# Nanobody substitutions against an SP-RING-type domain-containing protein

The target was a metazoan SP-RING-type domain-containing protein.

Target sequence: KRWFQSNNDDSIQQTGILVSLKCPITFKRIQLPARGADCKHIQCFDLQSYLQLNCDRGTWRCPVCNNSAQLEGLEVDQYIWGILSGVNNNKMEVEEITIDPSANWKAHSRETDEEASLSSF

Starting nanobody, numbered sequentially rather than by an antibody scheme: QVQLQESGGGLVQAGGSLRLSCAVSGSILEILMADWYRQAPGKQRELVASLGPFDRTNYADSVKGRFTITRDNAKNTVYLQMNSLKPEDTAVYYCHALIVVLGRGLRPGFYWGQGTQVTVSS

The two are predicted to dock like this:
């Protein structure tokens, strides 16, 4: 919701933002989605994986944007968490989703993007 | 509010066993990490056992092989099984945990219990 930009001179209202349900640290399904306080992206990392990476001698940098993501500033994304809970509980094989400005989401498929491009014929 | 409540302490003879419990109450999402500390009179508080991400355990040398930290996610409870107790284990034992609380922000925070006395007699 807070990640969509308002229309202005150089931006186009996006119909959806592509988000991965895989952690950028492990490339496995995120269990508890988190971001740092300074992160400017919807993409989350898995909280337990991030803690494991950093608990001894980590630099505490977001694996997505490389901004500082100190323990005190970490936040669980409740919206993504709800999606992941549903996907995980139903054992759905969804690796990516598209989120629109109204906070509706749908599973994303590479074939869907490719088919849309081809079907312009 | 989130509260950590220790229990299971008491008086025990050397060589005996106790199991400490740390019940986490309140609206929580997840316990991310948990530790047991102890403090004997006149001494500094010391780490005894830790349960890190993915339940990785670590123990102080003085308790290795005798103490075991575990948890039960269904009960939001962390345990410290203490076997082969020695008089040197006499202390107040404190639960310490990194917890994500349900509510505004869903932010991790550290919480302490109030402590439970363990006394090991000769």
């Amino acid at each position: 919701k807070r990640w969509f930009q308002s229309n202005n001179d150089d931006s186009i209202q996006q119909t959806g933002i592509l988000v991965s349900l895989k952690c950028p640290i492990t490339f496995k399904r995120i269990q508890l989605p988190a971001r740092g306080a300074d992160c400017k992206h919807i993409q989350c990392f898995d909280l337990q994986s991030y803690l494991q990476l950093n608990c001894d001698r980590g630099t505490w940098r977001c694996p997505v944007c490389n901004n500082s993501a100190q323990l005190e500033g970490l936040e669980v994304d409740q919206y993504i968490w709800g999606i992941l809970s549903g996907v995980n509980n139903n054992k759905m094989e969804v690796e990516e989703i598209t989120i629109d400005p109204s906070a509706n989401w749908k599973a994303h498929s590479r074939e869907t993007d490719e088919e849309a491009s081809l079907s312009s014929f | 509010q989130v509260q950590l409540q220790e229990s299971g302490g008491g008086l025990v003879q050397a060589g005996g066993s106790l199991r400490l419990s740390c019940a986490v109450s309140g609206s929580i999402l997840e316990i991310l990490m948990a530790d047991w500390y102890r403090q004997a009179p006149g001494k500094q508080r010391e780490l005894v056992a830790s349960l890190g991400p993915f339940d990785r355990t670590n123990y102080a040398d003085s308790v290795k092989g005798r103490f075991t930290i575990t948890r039960d996610n269904a009960k939001n409870t962390v345990y410290l099984q203490m076997n082969s107790l020695k008089p040197e284990d006499t202390a107040v034992y404190y639960c310490h945990a990194l917890i994500v609380v349900l509510g505004r922000g869903l932010r991790p925070g550290f919480y302490w219990g109030q402590g439970t006395q363990v006394t090991v007699s000769s």

All structures and outcomes below were computed predictions, and none was confirmed by experiment.

1. With alanine in place of Leu98 in CDR3, predicted affinity went up. The leucine had rested against target Leu51 and Leu71, which alanine scarcely reached. However, binder Met33 now met target Leu51 and Cys55, and binder Pro108 met target Leu47, although binder Glu30 left target Leu32. The smaller side chain may have let its neighbours settle onto this hydrophobic surface. This candidate became the parent sequence.

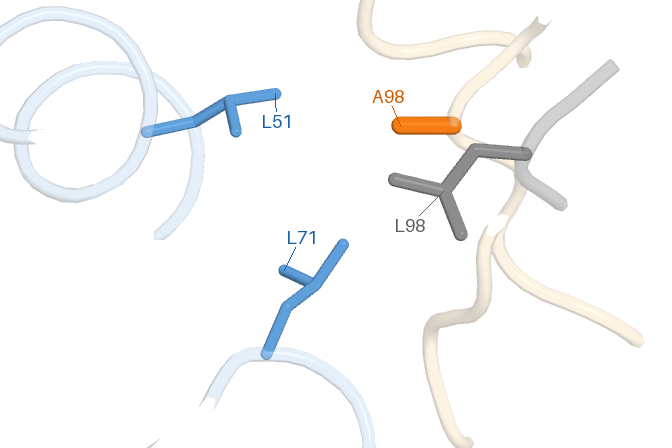
Alanine in place of Leu98 beside target Leu51 and Leu71, with the old side chain gray, the new one orange and target residues blue. Only one of the repeated predictions is pictured each time, with dashes for its possible hydrogen bonds; the text follows the consensus of the predictions, so the two can differ.

2. With asparagine in place of Leu106 in CDR3, the binder was predicted to grip the target less well. Leucine had lain against target Val76, Gln78 and Trp81, whereas asparagine touched only Val76. The backbone hydrogen bond with Val76 shifted from binder position 106 to Gly105, and binder Met33 lost target Cys55. A polar amide probably covered this largely nonpolar patch poorly. Leu106 was retained.

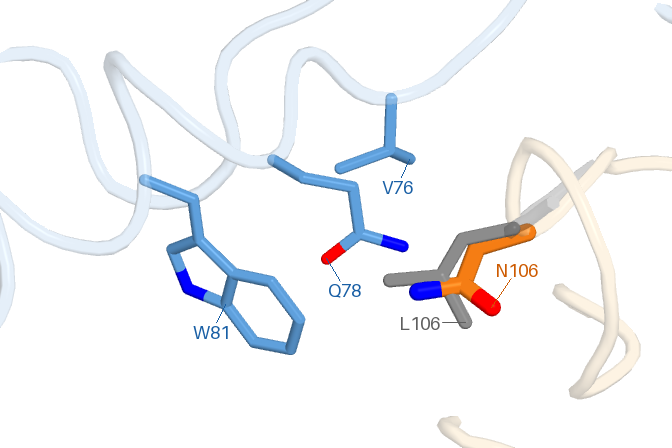
Asparagine in place of Leu106, with target Val76, Gln78 and Trp81.

3. For isoleucine in place of Leu32 in CDR1, together with lysine in place of Arg56 in CDR2, computed affinity was severely compromised. Binder Leu32 had contacted target Leu47, Gln48 and Leu51, and binder Arg56 had contacted target Gln52. Both substitutions were chemically conservative, yet the candidate could not be placed reliably on the target. The loss could not be assigned to either alone, and both were dropped.

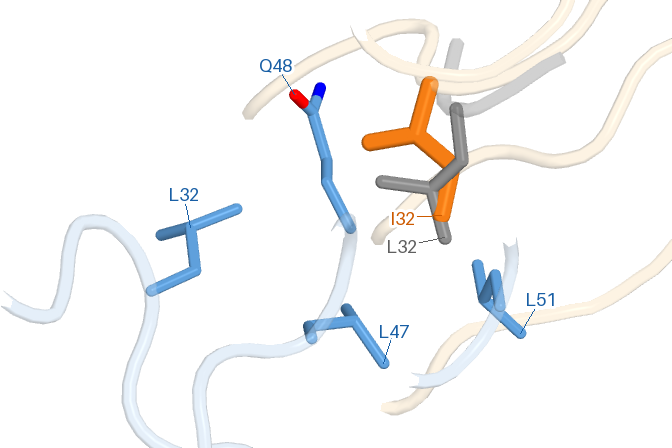
Isoleucine in place of binder Leu32, with target Leu32, Leu47, Gln48 and Leu51.

4. Arginine in place of Gly105 and valine in place of Pro108, both in CDR3, were predicted to leave the nanobody better able to bind. Glycine had only grazed the target, while arginine formed a salt bridge with target Glu75, despite lying near the like charge of target Arg2. Valine kept proline's contacts with target Leu71 and Leu74, gave up Leu47, and made backbone hydrogen bonds with the target strand at Gly73 and Leu74. Unlike proline, valine has a backbone NH to donate, which plausibly helped this pairing. The backbone of binder Arg104 also bonded to target Gln78, while binder Met33 lost target Cys55. The two substitutions could not be credited separately, and both entered the parent sequence.

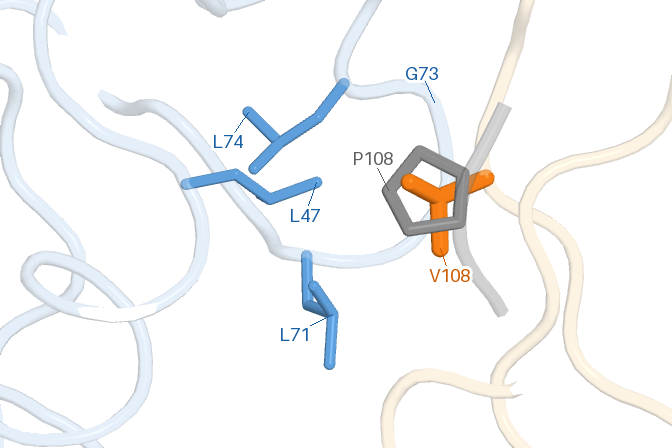
Valine in place of Pro108, with target Leu47, Leu71, Gly73 and Leu74.

5. The candidate with leucine in place of Pro53 in CDR2 and phenylalanine in place of Leu106 in CDR3 was modelled as a looser binder than the parent sequence. Phenylalanine preserved the contacts with target Val76, Gln78 and Trp81. Leu53 kept target Leu51 and Cys55 but lost Gln48 and Gln52. Binder Phe54 gained target Leu51, while binder Glu30, Leu32 and Met33 lost target Gln48, Leu47 and Leu51, respectively. This pattern suggested a disturbance around position 53, though neither substitution was isolated. Neither was kept.

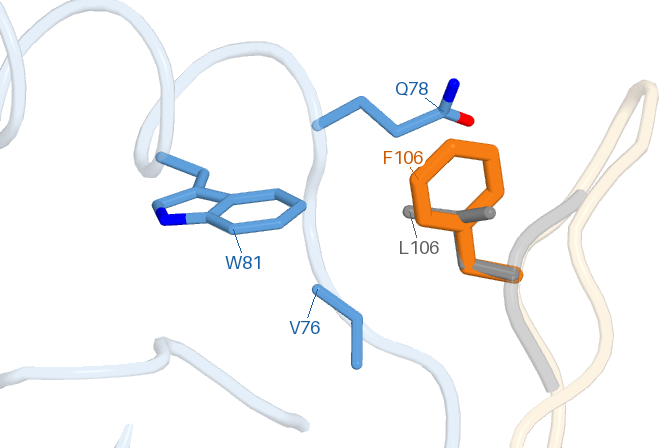
Phenylalanine in place of Leu106, with target Val76, Gln78 and Trp81.

6. There was reason to expect that arginine in place of Leu29 in CDR1 made binding weaker. Leucine had touched both Leu32 and Trp81 of the target, and arginine kept only Trp81. Hydrogen bonds to target Gln48 and Gln78 also disappeared, while binder Met33 regained target Cys55 and binder Arg107 traded packing against target Glu75 for a hydrogen bond to Gly73. A charged side chain probably suited this hydrophobic spot less well, and Leu29 stayed.

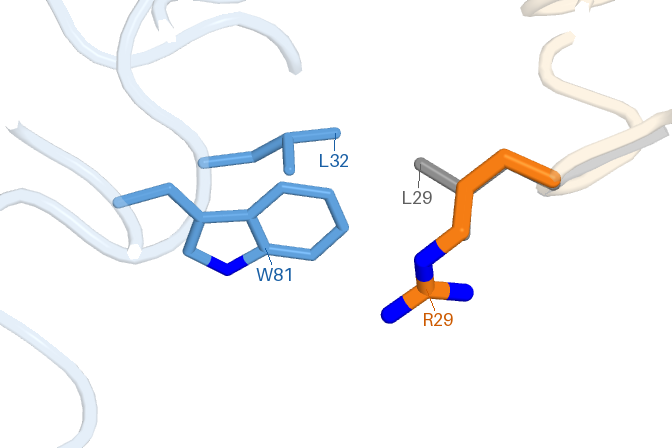
Arginine in place of Leu29, with target Leu32 and Trp81.

7. With leucine in place of Phe54 in CDR2, predicted affinity stayed about level. The aromatic ring had spanned target Gln48, Ser49 and Gln52, whereas leucine reached only Gln52, and binder Met33 lost target Leu51. The ring's broader coverage of these polar helix residues apparently added little. The parent sequence was left unchanged.

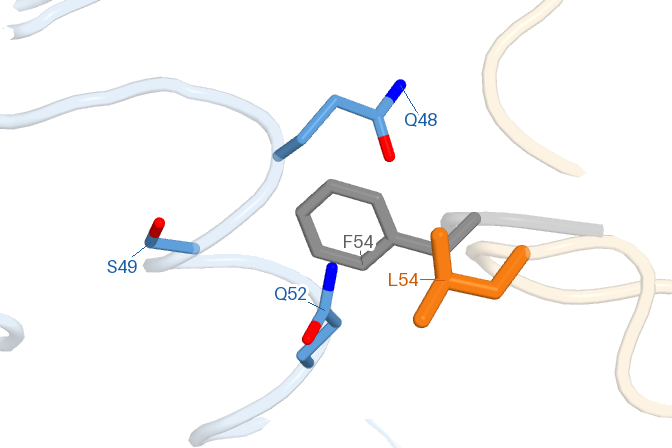
Leucine in place of Phe54, with target Gln48, Ser49 and Gln52.

8. With tyrosine in place of Val100 in CDR3, the binder was expected to grip the target far less well. Valine had made only glancing contact with target Leu47 and Val76. No dependable binding arrangement emerged for the tyrosine candidate, so there were no new contacts to explain the result. One possibility was that the large ring did not fit the available space. Val100 was retained.

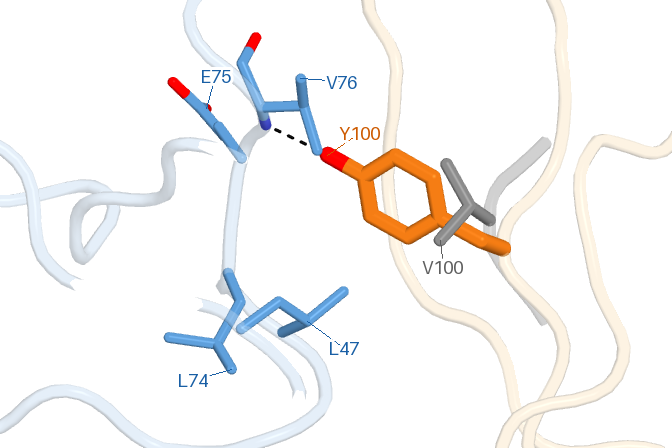
Tyrosine in place of Val100, with target Leu47, Leu74, Glu75 and Val76.

9. For leucine in place of Val108 in CDR3, modelled affinity was greatly reduced. Valine had nestled against target Leu71 and Leu74, with backbone hydrogen bonds to Gly73 and Leu74. Leucine lost those bonds and hardly met either target leucine, and a new backbone bond from binder Gly103 to target Gln78 did not compensate. Compact, beta-branched valine favors an extended backbone, and the longer side chain may have pushed the paired strands apart. The substitution was discarded.

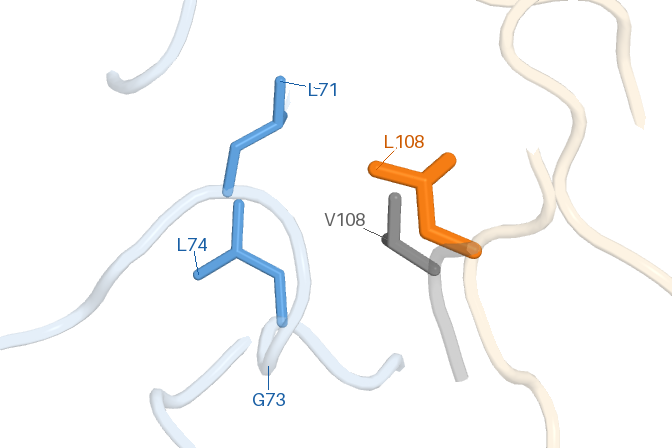
Leucine in place of Val108, with target Leu71, Gly73 and Leu74.

10. Arginine in place of binder Leu32 in CDR1 was predicted to leave the nanobody much less able to bind. Leucine had sat against target Leu47 and Leu51. Arginine kept Leu47 and hydrogen-bonded to target Gln48, but it lost Leu51, and binder Glu30 lost its own bond to Gln48. The new polar contact seemed a poor exchange for a close hydrophobic fit against the helix. The parent sequence kept its leucine.

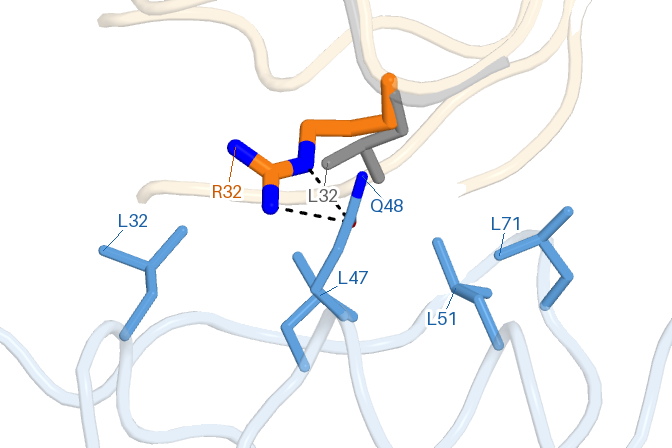
Arginine in place of binder Leu32, with target Leu32, Leu47, Gln48, Leu51 and Leu71.

11. The candidate with arginine in place of Gly109 in CDR3 was computed to bind roughly on par with the parent sequence. Like glycine, arginine only brushed target Glu72, and no salt bridge formed despite the opposite charges. Binder Glu30 lost its hydrogen bond to target Gln48 at little apparent cost, suggesting that this bond was dispensable. The substitution was not carried forward.

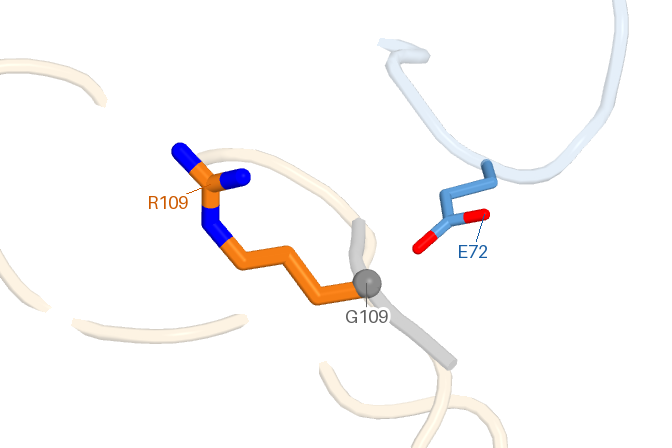
Arginine in place of Gly109, with target Glu72.

12. There was reason to expect that phenylalanine in place of binder Leu32 in CDR1 made binding much weaker. The ring kept target Leu47 and reached target Leu32 and Gln48, but it lost Leu51, as arginine had. Binder Glu30 lost its bond to target Gln48, and binder Arg105 no longer packed against target Glu75. Hydrophobicity alone appeared insufficient at this position, where leucine's particular shape probably mattered. The candidate was set aside.

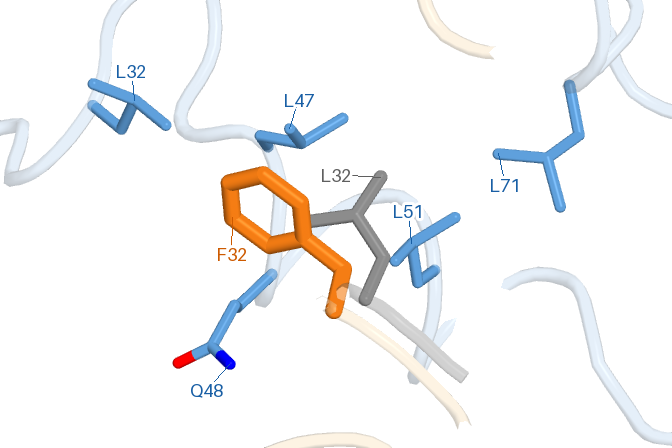
Phenylalanine in place of binder Leu32, with target Leu32, Leu47, Gln48, Leu51 and Leu71.

13. With threonine in place of Pro53 in CDR2, predicted affinity fell sharply. Threonine kept proline's contacts with target Gln48, Leu51 and Gln52 and lost only Cys55, so the contacts did not explain the size of the drop. Proline's ring may have held the loop in a useful shape, which would also fit the earlier candidate carrying leucine here. Pro53 stayed.

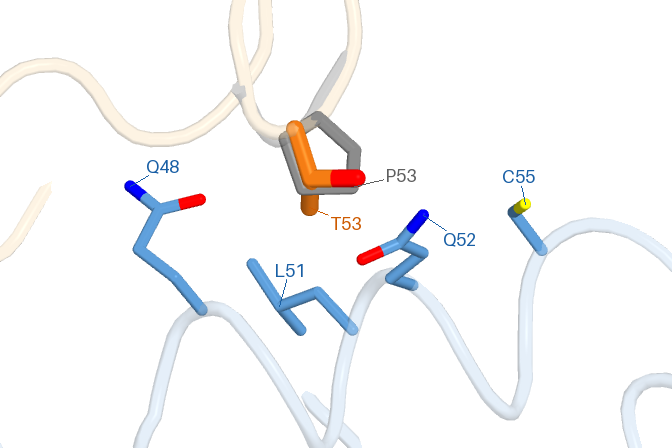
Threonine in place of Pro53, with target Gln48, Leu51, Gln52 and Cys55.

14. With tyrosine in place of Leu29 in CDR1 and tryptophan in place of Val108 in CDR3, the binder's modelled grip was far worse. Leu29 had contacted target Leu32 and Trp81, and Val108 had touched target Leu71 and paired with the strand at Gly73 and Leu74. The candidate's position on the target was too uncertain to assign contacts. Crowding by tryptophan would agree with the result for leucine at 108, but the tyrosine could also have contributed. Both were dropped.

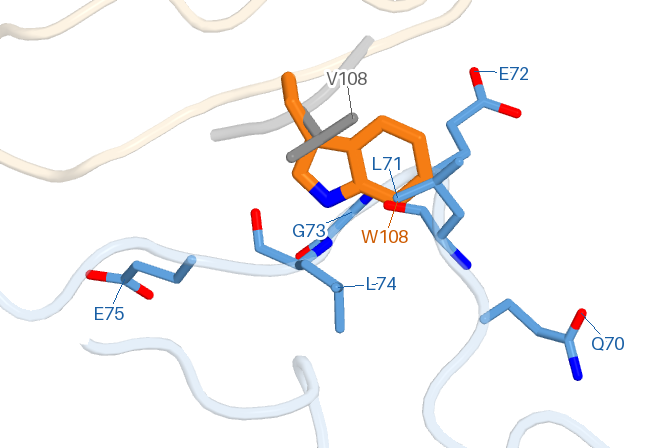
Tryptophan in place of Val108, laid onto the parent sequence's pose, with target Gln70, Leu71, Glu72, Gly73, Leu74 and Glu75.

15. For alanine in place of Phe110 in CDR3, computed affinity improved. Phenylalanine had leaned on target Leu71 and Glu72. Alanine gave up Leu71 but stayed against Glu72 and added a hydrogen bond to it through the binder backbone, while binder Met33 and Ala98 gained contact with target Leu71. Removing the ring probably let the surrounding residues approach more closely. This substitution was kept.

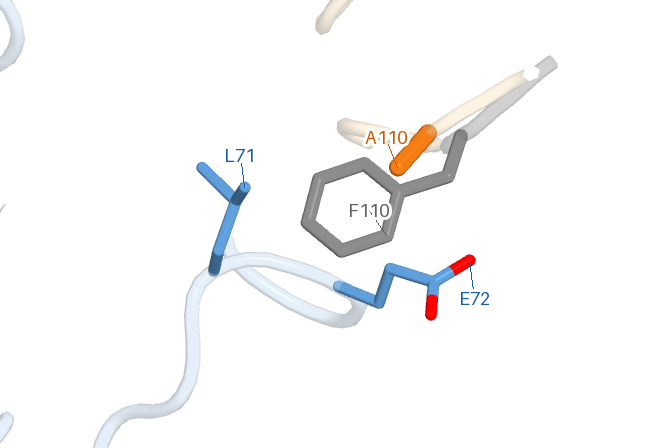
Alanine in place of Phe110, with target Leu71 and Glu72.

The best design overall was candidate 15: QVQLQESGGGLVQAGGSLRLSCAVSGSILEILMADWYRQAPGKQRELVASLGPFDRTNYADSVKGRFTITRDNAKNTVYLQMNSLKPEDTAVYYCHAAIVVLGRRLRVGAYWGQGTQVTVSS

It differed from the start by carrying Ala98, Arg105, Val108 and Ala110, all in CDR3. Its interface was modelled with confidence, and it was predicted to bind far better than the starting nanobody.

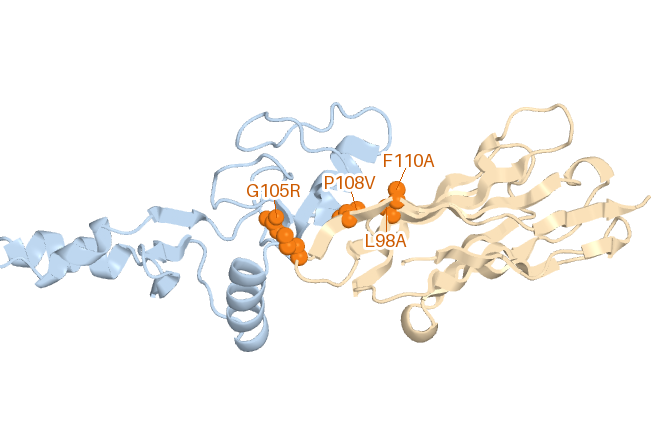
The whole final complex, with the target pale blue, the binder pale orange and the side chains that differ from the start as orange spheres.

The predictions favored a binder whose CDR3 paired backbone to backbone with the target strand from Gly73 to Val76. This arrangement went with a compact valine at binder position 108 and a hydrophobic leucine at 106, which covered target Val76, Gln78 and Trp81. Binder Arg105 and Arg107 supplied salt bridges to target Glu75, although neither was tested alone. Alanine was preferred to the bulkier originals at binder positions 98 and 110, apparently leaving room for binder Met33 against target Leu51 and Leu71.

Against the target helix bearing Leu47 and Leu51, the predictions strongly favored keeping leucine at binder position 32 and proline at 53. They also preferred leucine to arginine at binder position 29, beside target Trp81. Binder positions 54 and 109 tolerated the one replacement tried at each. The changes to avoid, on these predictions, were polar or charged side chains at binder positions 29, 32 and 106, loss of the proline at 53, and added bulk at 32, 100 or 108.